The target is an Hpt domain-containing protein from Polaromonas: MSRSRLELLQFMEAQRADYRRTLPEKMTQIEALWHDAQQAGEAPDKLGALERLAHSLHGTAGTYGFRDLSHAGHALELAVRALMDAGAAPTGAQQLQITQAINAVRLSLPSQSPLTLP

The starting design is an 84-residue minibinder: MDESIRLFLEFLKEIKEENKDIISDEAKEMVTALIEAAERGDEEEVERRAEKLLRYVRRRIKEYDGEFFRFLERLLEEILKRLR

Modelled complex:
């Protein structure tokens, strides 16, 4: 491998490693925001924060090549946005959709060990 | 132009294409102009356009806490380091 290609690879691995380290906290934030939104009934601030976090997850994970995580983030973003746009208490179907999207995010998290991810 | 600069710019081009539904139209245009300057071998224009894009990215980071724009900032900083 050429020196220049090694430099680009090392740069990208550093960016991926930095991002990967933020993901456990993001997962905790997602779960807390959804929990808090349910406790306060319709809690626009909590749903807004959840949507923004899911949007950021969709874009950034995609950039770093975490495609499953990016897709799960997008699904969560859309589900939360649909609930916000409805402006009413969530139906059971909406609650299930968001819960399923959060579970998909959780299952899509990359390992914190560099040896177990591409 | 240095090989590492060419590789980083080719990677920037790939990132633009892979994230075209996420990246603003303004940022896509700026990346395209930067890549076209690089393809012409115009190193002075590459530096000017990279600096312009970097200022744009830094403004977007201040307005939105965006990890994607912070990634772009780091990539552009590496490109500019190698040009100077």
């Amino acid at each position: 491998m050429s020196r220049s290609r090694l430099e680009l690879l090392q740069f990208m691995e550093a960016q991926r490693a930095d991002y990967r380290r933020t993901l456990p906290e993001k997962m905790t934030q997602i779960e807390a925001l959804w929990h808090d939104a349910q406790q306060a009934g319709e809690a626009p601030d909590k749903l807004g924060a959840l949507e923004r976090l899911a949007h950021s997850l969709h874009g950034t994970a995609g950039t770093y090549g975490f495609r499953d995580l990016s897709h799960a983030g997008h699904a969560l973003e859309l589900a939360v946005r649909a609930l916000m746009d409805a402006g009413a208490a969530p139906t059971g179907a909406q609650q299930l959709q968001i819960t399923q999207a959060i579970n998909a995010v959780r299952l899509s998290l990359p390992s914190q060990s560099p040896l177990t991810l591409p | 132009m240095d090989e590492s600069i060419r590789l980083f710019l080719e990677f920037l081009k790939e990132i633009k294409e892979e994230n075209k539904d996420i990246i603003s139209d303004e940022a896509k245009e700026m990346v395209t102009a930067l890549i076209e300057a690089a393809e012409r071998g115009d190193e002075e224009e590459v530096e000017r356009r990279a600096e312009k894009l970097l200022r744009y990215v830094r403004r977007r980071i201040k307005e939105y806490d965006g990890e994607f724009f912070r990634f772009l900032e780091r990539l552009l900083e590496e490109i500019l380091k190698r040009l100077r």

The site is largely helical. On the target, Leu8, Phe11 and Met12 form a hydrophobic patch, flanked by Ser4, Arg5 and Glu7 at one end and Gln15, Tyr19 and Lys26 at the other. A second stretch, from His55 to Tyr64, completes the surface. The binder meets it with helices 1 and 4 and a loop. All structures here are computed rather than measured, and every verdict on binding is a prediction drawn from a modeled interface.

Each variant is compared with the reference, the best design so far, beginning with the starting sequence. Substitutions always refer to the binder.

With R82V in place, predicted binding is weaker than for the reference. Arg82, on helix 4, forms a salt bridge with the target's Glu7, which a short, uncharged valine cannot make. The variant has no reliable bound model, so that explanation is an inference.

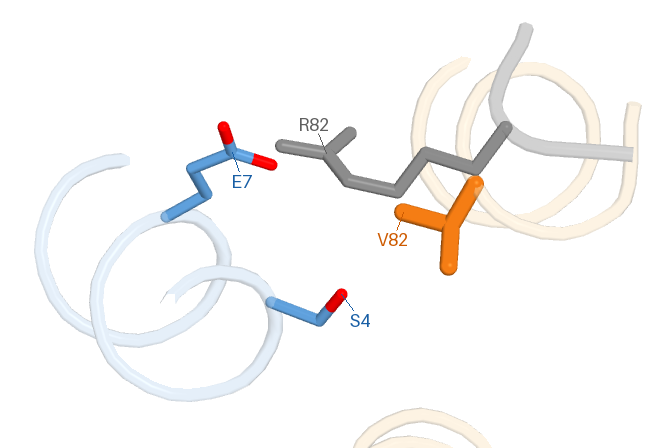
R82V beside the target's Ser4 and Glu7, with the old side chain gray, the new one orange and target residues blue. Only one of the repeated predictions is pictured each time, with dashes for its possible hydrogen bonds; the description keeps to bonds found in a majority of the models.

In this binder, S4H/F11M/I22E/R82K sharply reduces predicted binding. In the reference, the binder's Ser4 meets the target's Ser4, its Phe11 lies against Leu8 and Met12, its Ile22 touches Gly59, and its Arg82 pairs with Glu7. The variant cannot be placed with confidence, and no single substitution can be blamed.

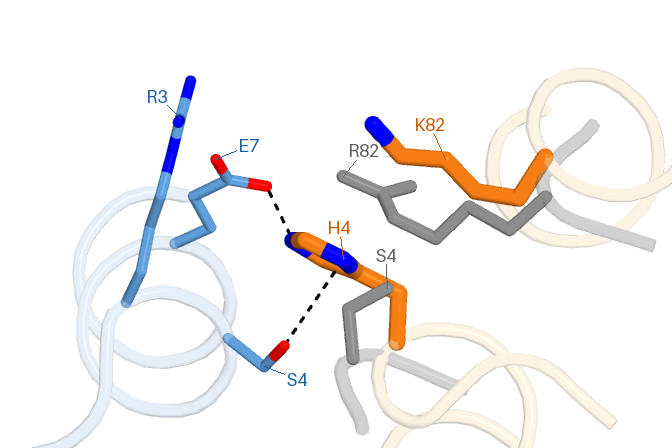
S4H and R82K with the target's Arg3, Ser4 and Glu7.

For I22Y, the prediction is essentially unchanged binding. Tyrosine at this loop position keeps isoleucine's contact with the target's Gly59 and also reaches His55, while the binder's Phe8 loses touch with the target's Glu7. The changes may offset each other, and the reference keeps isoleucine.

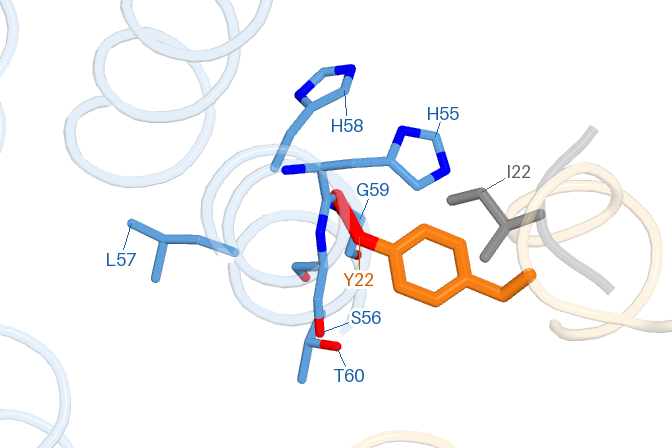
I22Y near the target's His55 through Thr60, with the old binder laid onto the new pose.

With F8I, binding is expected to be far weaker. Phe8, on helix 1, rests against the target's Glu7, Leu8 and Phe11. Isoleucine is also hydrophobic, yet no convincing complex emerges, suggesting that the ring's reach and flat shape matter here.

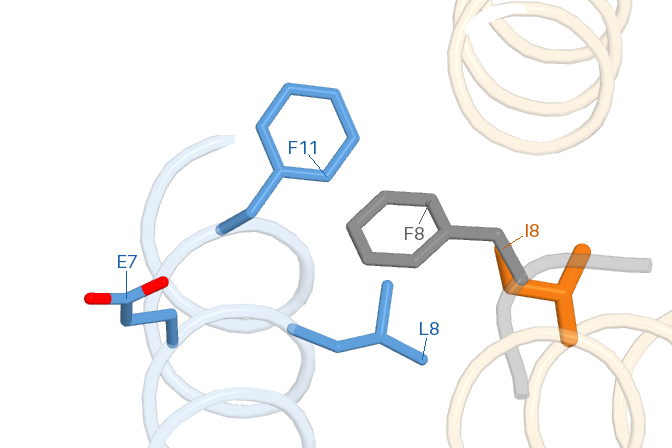
F8I with the target's Glu7, Leu8 and Phe11.

F71V reduces predicted binding. From helix 4, Phe71 spans both stretches of the site, touching the target's Phe11, Met12, Gln15, Thr63 and Tyr64. Valine is probably too small to fill that space, though its placement is uncertain.

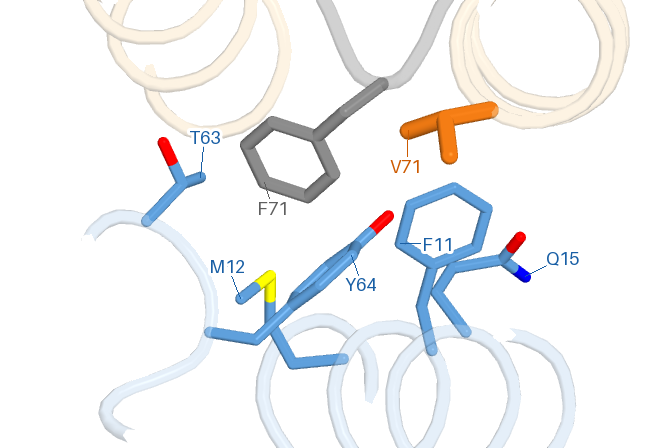
F71V among the target's Phe11, Met12, Gln15, Thr63 and Tyr64.

For E3G, the prediction is weakened binding. Glu3 leans on the target's Ser4 from the start of helix 1. Glycine removes the side chain and tends to loosen helices. Either could matter, and there is no dependable bound structure to tell them apart.

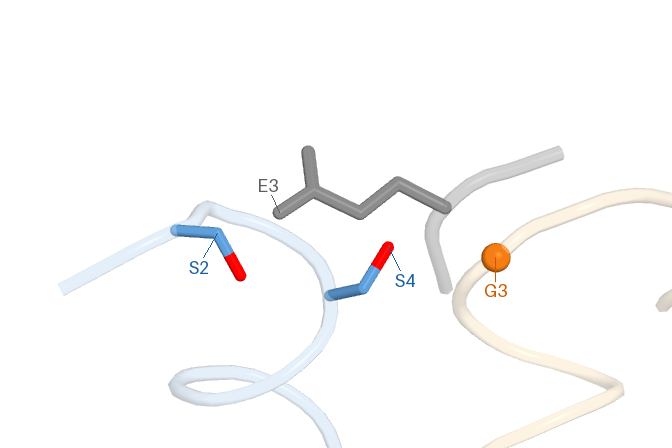
E3G near the target's Ser2 and Ser4.

With L7A in place, modeled binding is weaker than for the reference. Leu7, one turn further along helix 1, sits against the target's Ser4 and Arg5. How the variant docks is unclear, but alanine's methyl group likely covers too little of that surface.

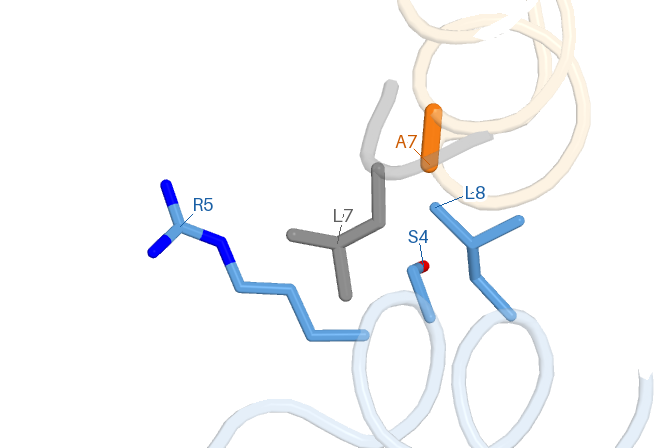
L7A with the target's Ser4, Arg5 and Leu8.

In this binder, E67D boosts predicted binding, and the variant becomes the reference. Aspartate on helix 4 keeps the salt bridge to the target's Lys26 and the packing against Tyr19, while giving up contact with Thr60. A shorter side chain may hold the same charge in place with less flexibility to lose, but the contacts alone do not explain the gain.

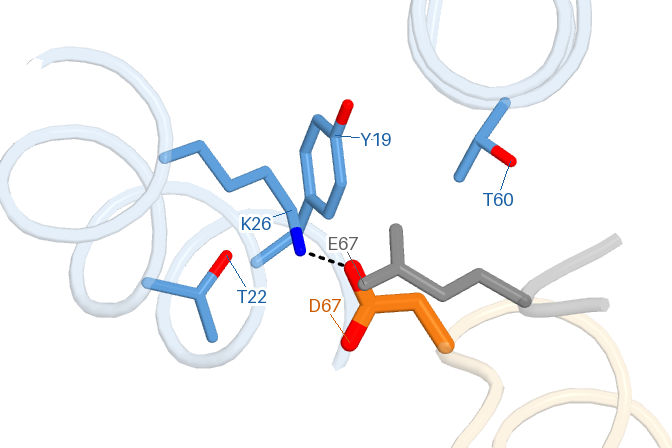
E67D with the target's Tyr19, Thr22, Lys26 and Thr60.

For I22R, the prediction is improved binding. In the current reference, Ile22 touches the target's His55. Arginine instead lies along Gly59 and hydrogen bonds to its backbone and to Thr60, although the binder's Ile15 loses contact with the target's Thr63. A long hydrogen bond donor seems to suit this polar edge, and Arg22 is carried forward.

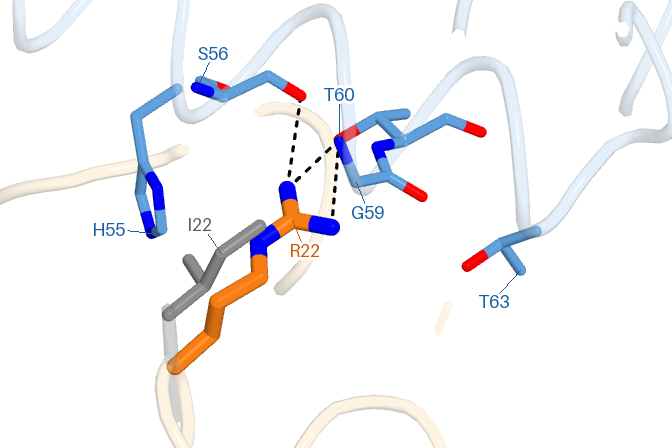
I22R with the target's His55, Ser56, Gly59, Thr60 and Thr63.

With F71Y, computed binding is stronger than for the reference. The ring still meets the target's Phe11, Gln15, Thr63 and Tyr64, though no longer Met12. Nearby, the binder's Asp67 gains a backbone hydrogen bond to Tyr64 and its Phe68 settles against Thr63, while its Arg22 loses the bond to Thr60. The benefit may come from this small resettling of helix 4. Tyr71 joins the reference.

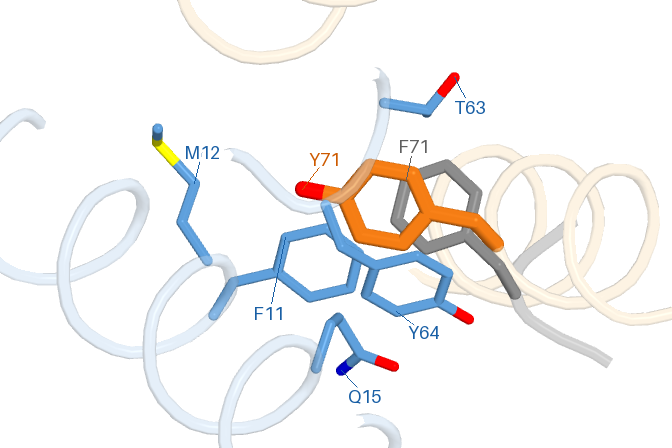
F71Y among the target's Phe11, Met12, Gln15, Thr63 and Tyr64.

Y71H greatly reduces predicted binding. Histidine hydrogen bonds to the target's Tyr64 but no longer reaches Phe11 or Thr63. Elsewhere, the binder's Arg22 trades its bond to the target's Gly59 for one to His55, and the binder's Asp65 loses a bond to Ser56. Together with the valine result, this suggests that position 71 needs a large ring more than an extra hydrogen bond.

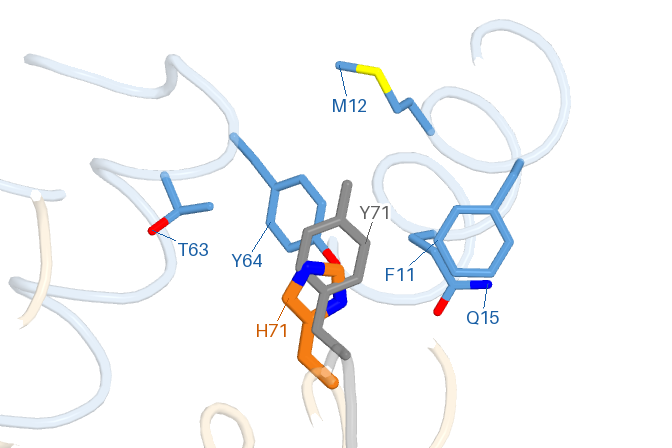
Y71H among the target's Phe11, Met12, Gln15, Thr63 and Tyr64.

For F68L, the prediction is improved binding, and the substitution is kept. Phe68, on helix 4, rests on the target's Thr63, whereas leucine only grazes Thr60 and Thr63. The binder's Arg22 also loses its bond to the target's Gly59 backbone. These contacts do not account for the improvement.

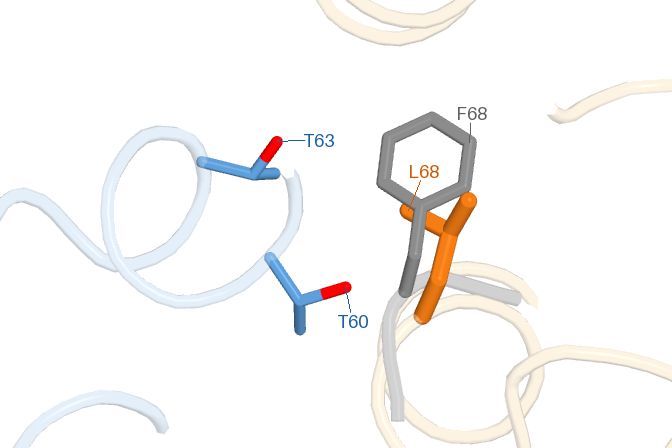
F68L beside the target's Thr60 and Thr63.

With L7V/N19L/D67E/L75M in place, predicted binding is far weaker. The binder shifts on the target: Val7 now meets the target's Arg5, Leu8 and Leu9, and Met75 spreads across the hydrophobic patch where leucine touched only Phe11. Leu19 cannot make asparagine's hydrogen bond to the target's Thr63, and Glu67 keeps the salt bridge but lacks the backbone bond to Tyr64. The added hydrophobic contact apparently fails to compensate, though the individual effects cannot be separated.

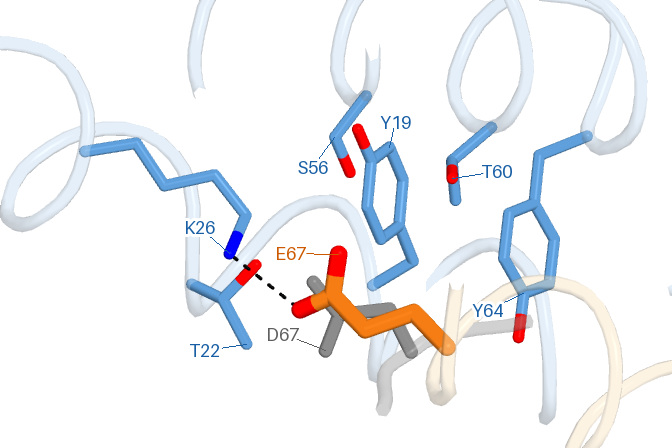
D67E with the target's Tyr19, Thr22, Lys26, Ser56, Thr60 and Tyr64.

In this binder, R22K reduces modeled binding. Arginine lies against the target's His55 and Gly59, while lysine touches only His55. Both are positive, so arginine's broad, flat guanidinium group probably offers something that charge alone does not.

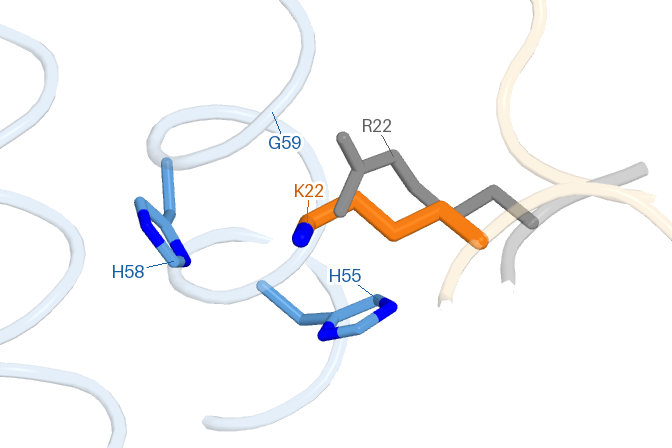
R22K near the target's His55, His58 and Gly59.

For S4D, the prediction is greatly weakened binding. Aspartate still hydrogen bonds to the target's Ser4, but the original backbone bond is gone. Its neighbors rearrange too: the binder's Glu3 leaves the target's Ser4 for a salt bridge with Arg5, and the binder's Leu7 slides from Ser4 and Arg5 onto Leu8. A larger, charged residue seems to disturb the close fit at the start of helix 1.

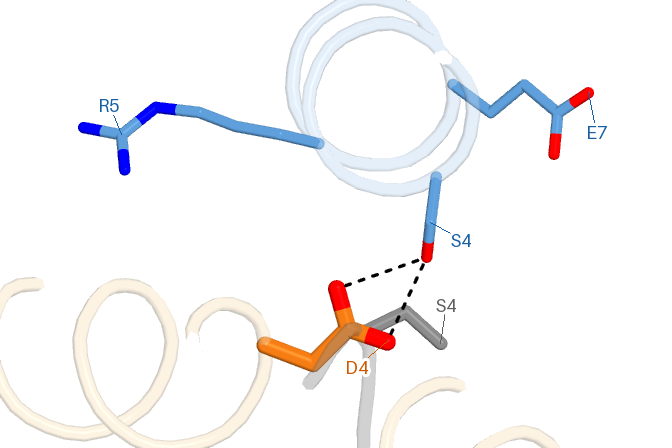
S4D with the target's Ser4, Arg5 and Glu7.

With R74N, binding is expected to stay about the same. Asparagine on helix 4 preserves the contacts with the target's Phe11 and Gln15 and adds a hydrogen bond to Gln15, while the binder's Arg22 regains its bond to Thr60. These additions bring no clear benefit, so Arg74 stays.

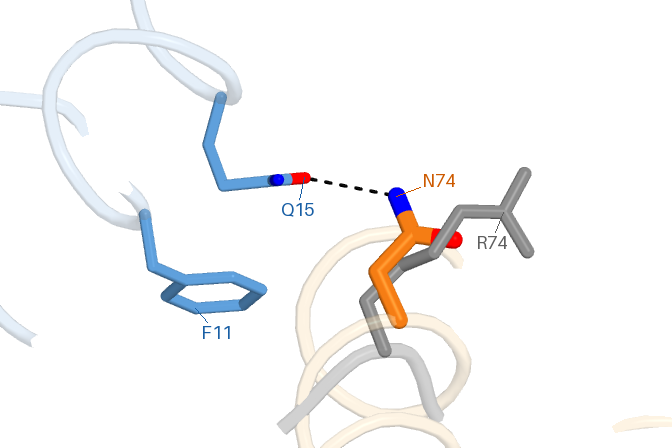
R74N beside the target's Phe11 and Gln15.

F11L/L53F/I61S/R84S boosts predicted binding and becomes the reference. On helix 1, Leu11 keeps the contacts with the target's Leu8 and Met12 and adds the target's Phe11. The binder's Arg22 bonds to Thr60 again, and its Phe8 loses contact with Glu7. Positions 53 and 61 on helix 3 and position 84 at the tail make no steady target contact before or after. Leu11 may fit the patch better, but it is never tested alone, so the credit belongs to the set.

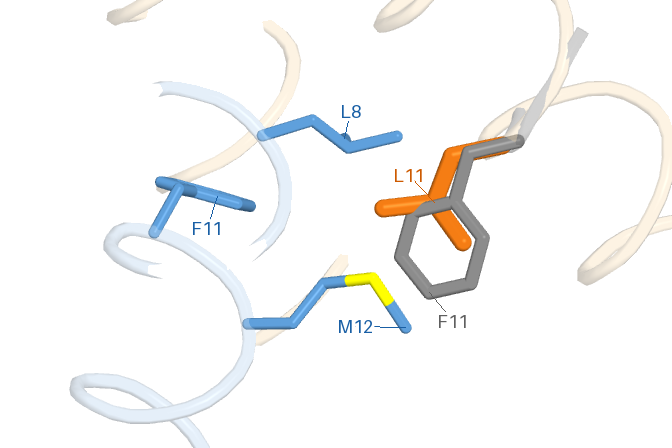
F11L against the target's Leu8, Phe11 and Met12.

The best design overall carries F11L/I22R/L53F/I61S/E67D/F68L/F71Y/R84S and is predicted to bind far better than the start, with a confidently modeled interface: MDESIRLFLELLKEIKEENKDRISDEAKEMVTALIEAAERGDEEEVERRAEKFLRYVRRRSKEYDGDLFRYLERLLEEILKRLS

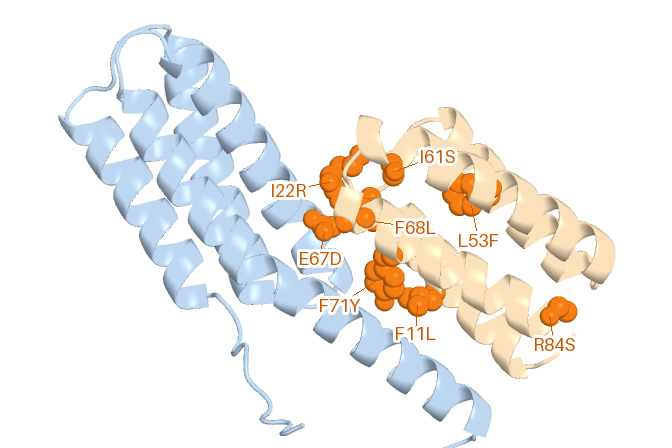
The final complex, with the target pale blue, the binder pale orange and side chains that differ from the start as orange spheres.

Against this target, the predictions favor a well-fitted hydrophobic center. The binder's Phe8, Leu11 and Leu75 cover the target's patch of Leu8, Phe11 and Met12. A large aromatic ring at binder position 71, best as tyrosine among those tried, links that patch to the target's Thr63 and Tyr64. At nearby position 68, leucine is preferred to phenylalanine.

Around that center, the models favor specific polar partners: aspartate at 67 facing the target's Lys26, arginine at 82 facing Glu7, and arginine at 22 along His55, Gly59 and Thr60. The best design also retains Asn19's hydrogen bond to the target's Thr63, while position 74 tolerates either arginine or asparagine. At the start of helix 1, the predictions favor keeping Glu3, a small Ser4 and Leu7. They argue against replacing the rings at 8 or 71 with smaller side chains, trimming positions 3 or 7, putting aspartate at 4, or treating lysine as a stand-in for arginine at 22.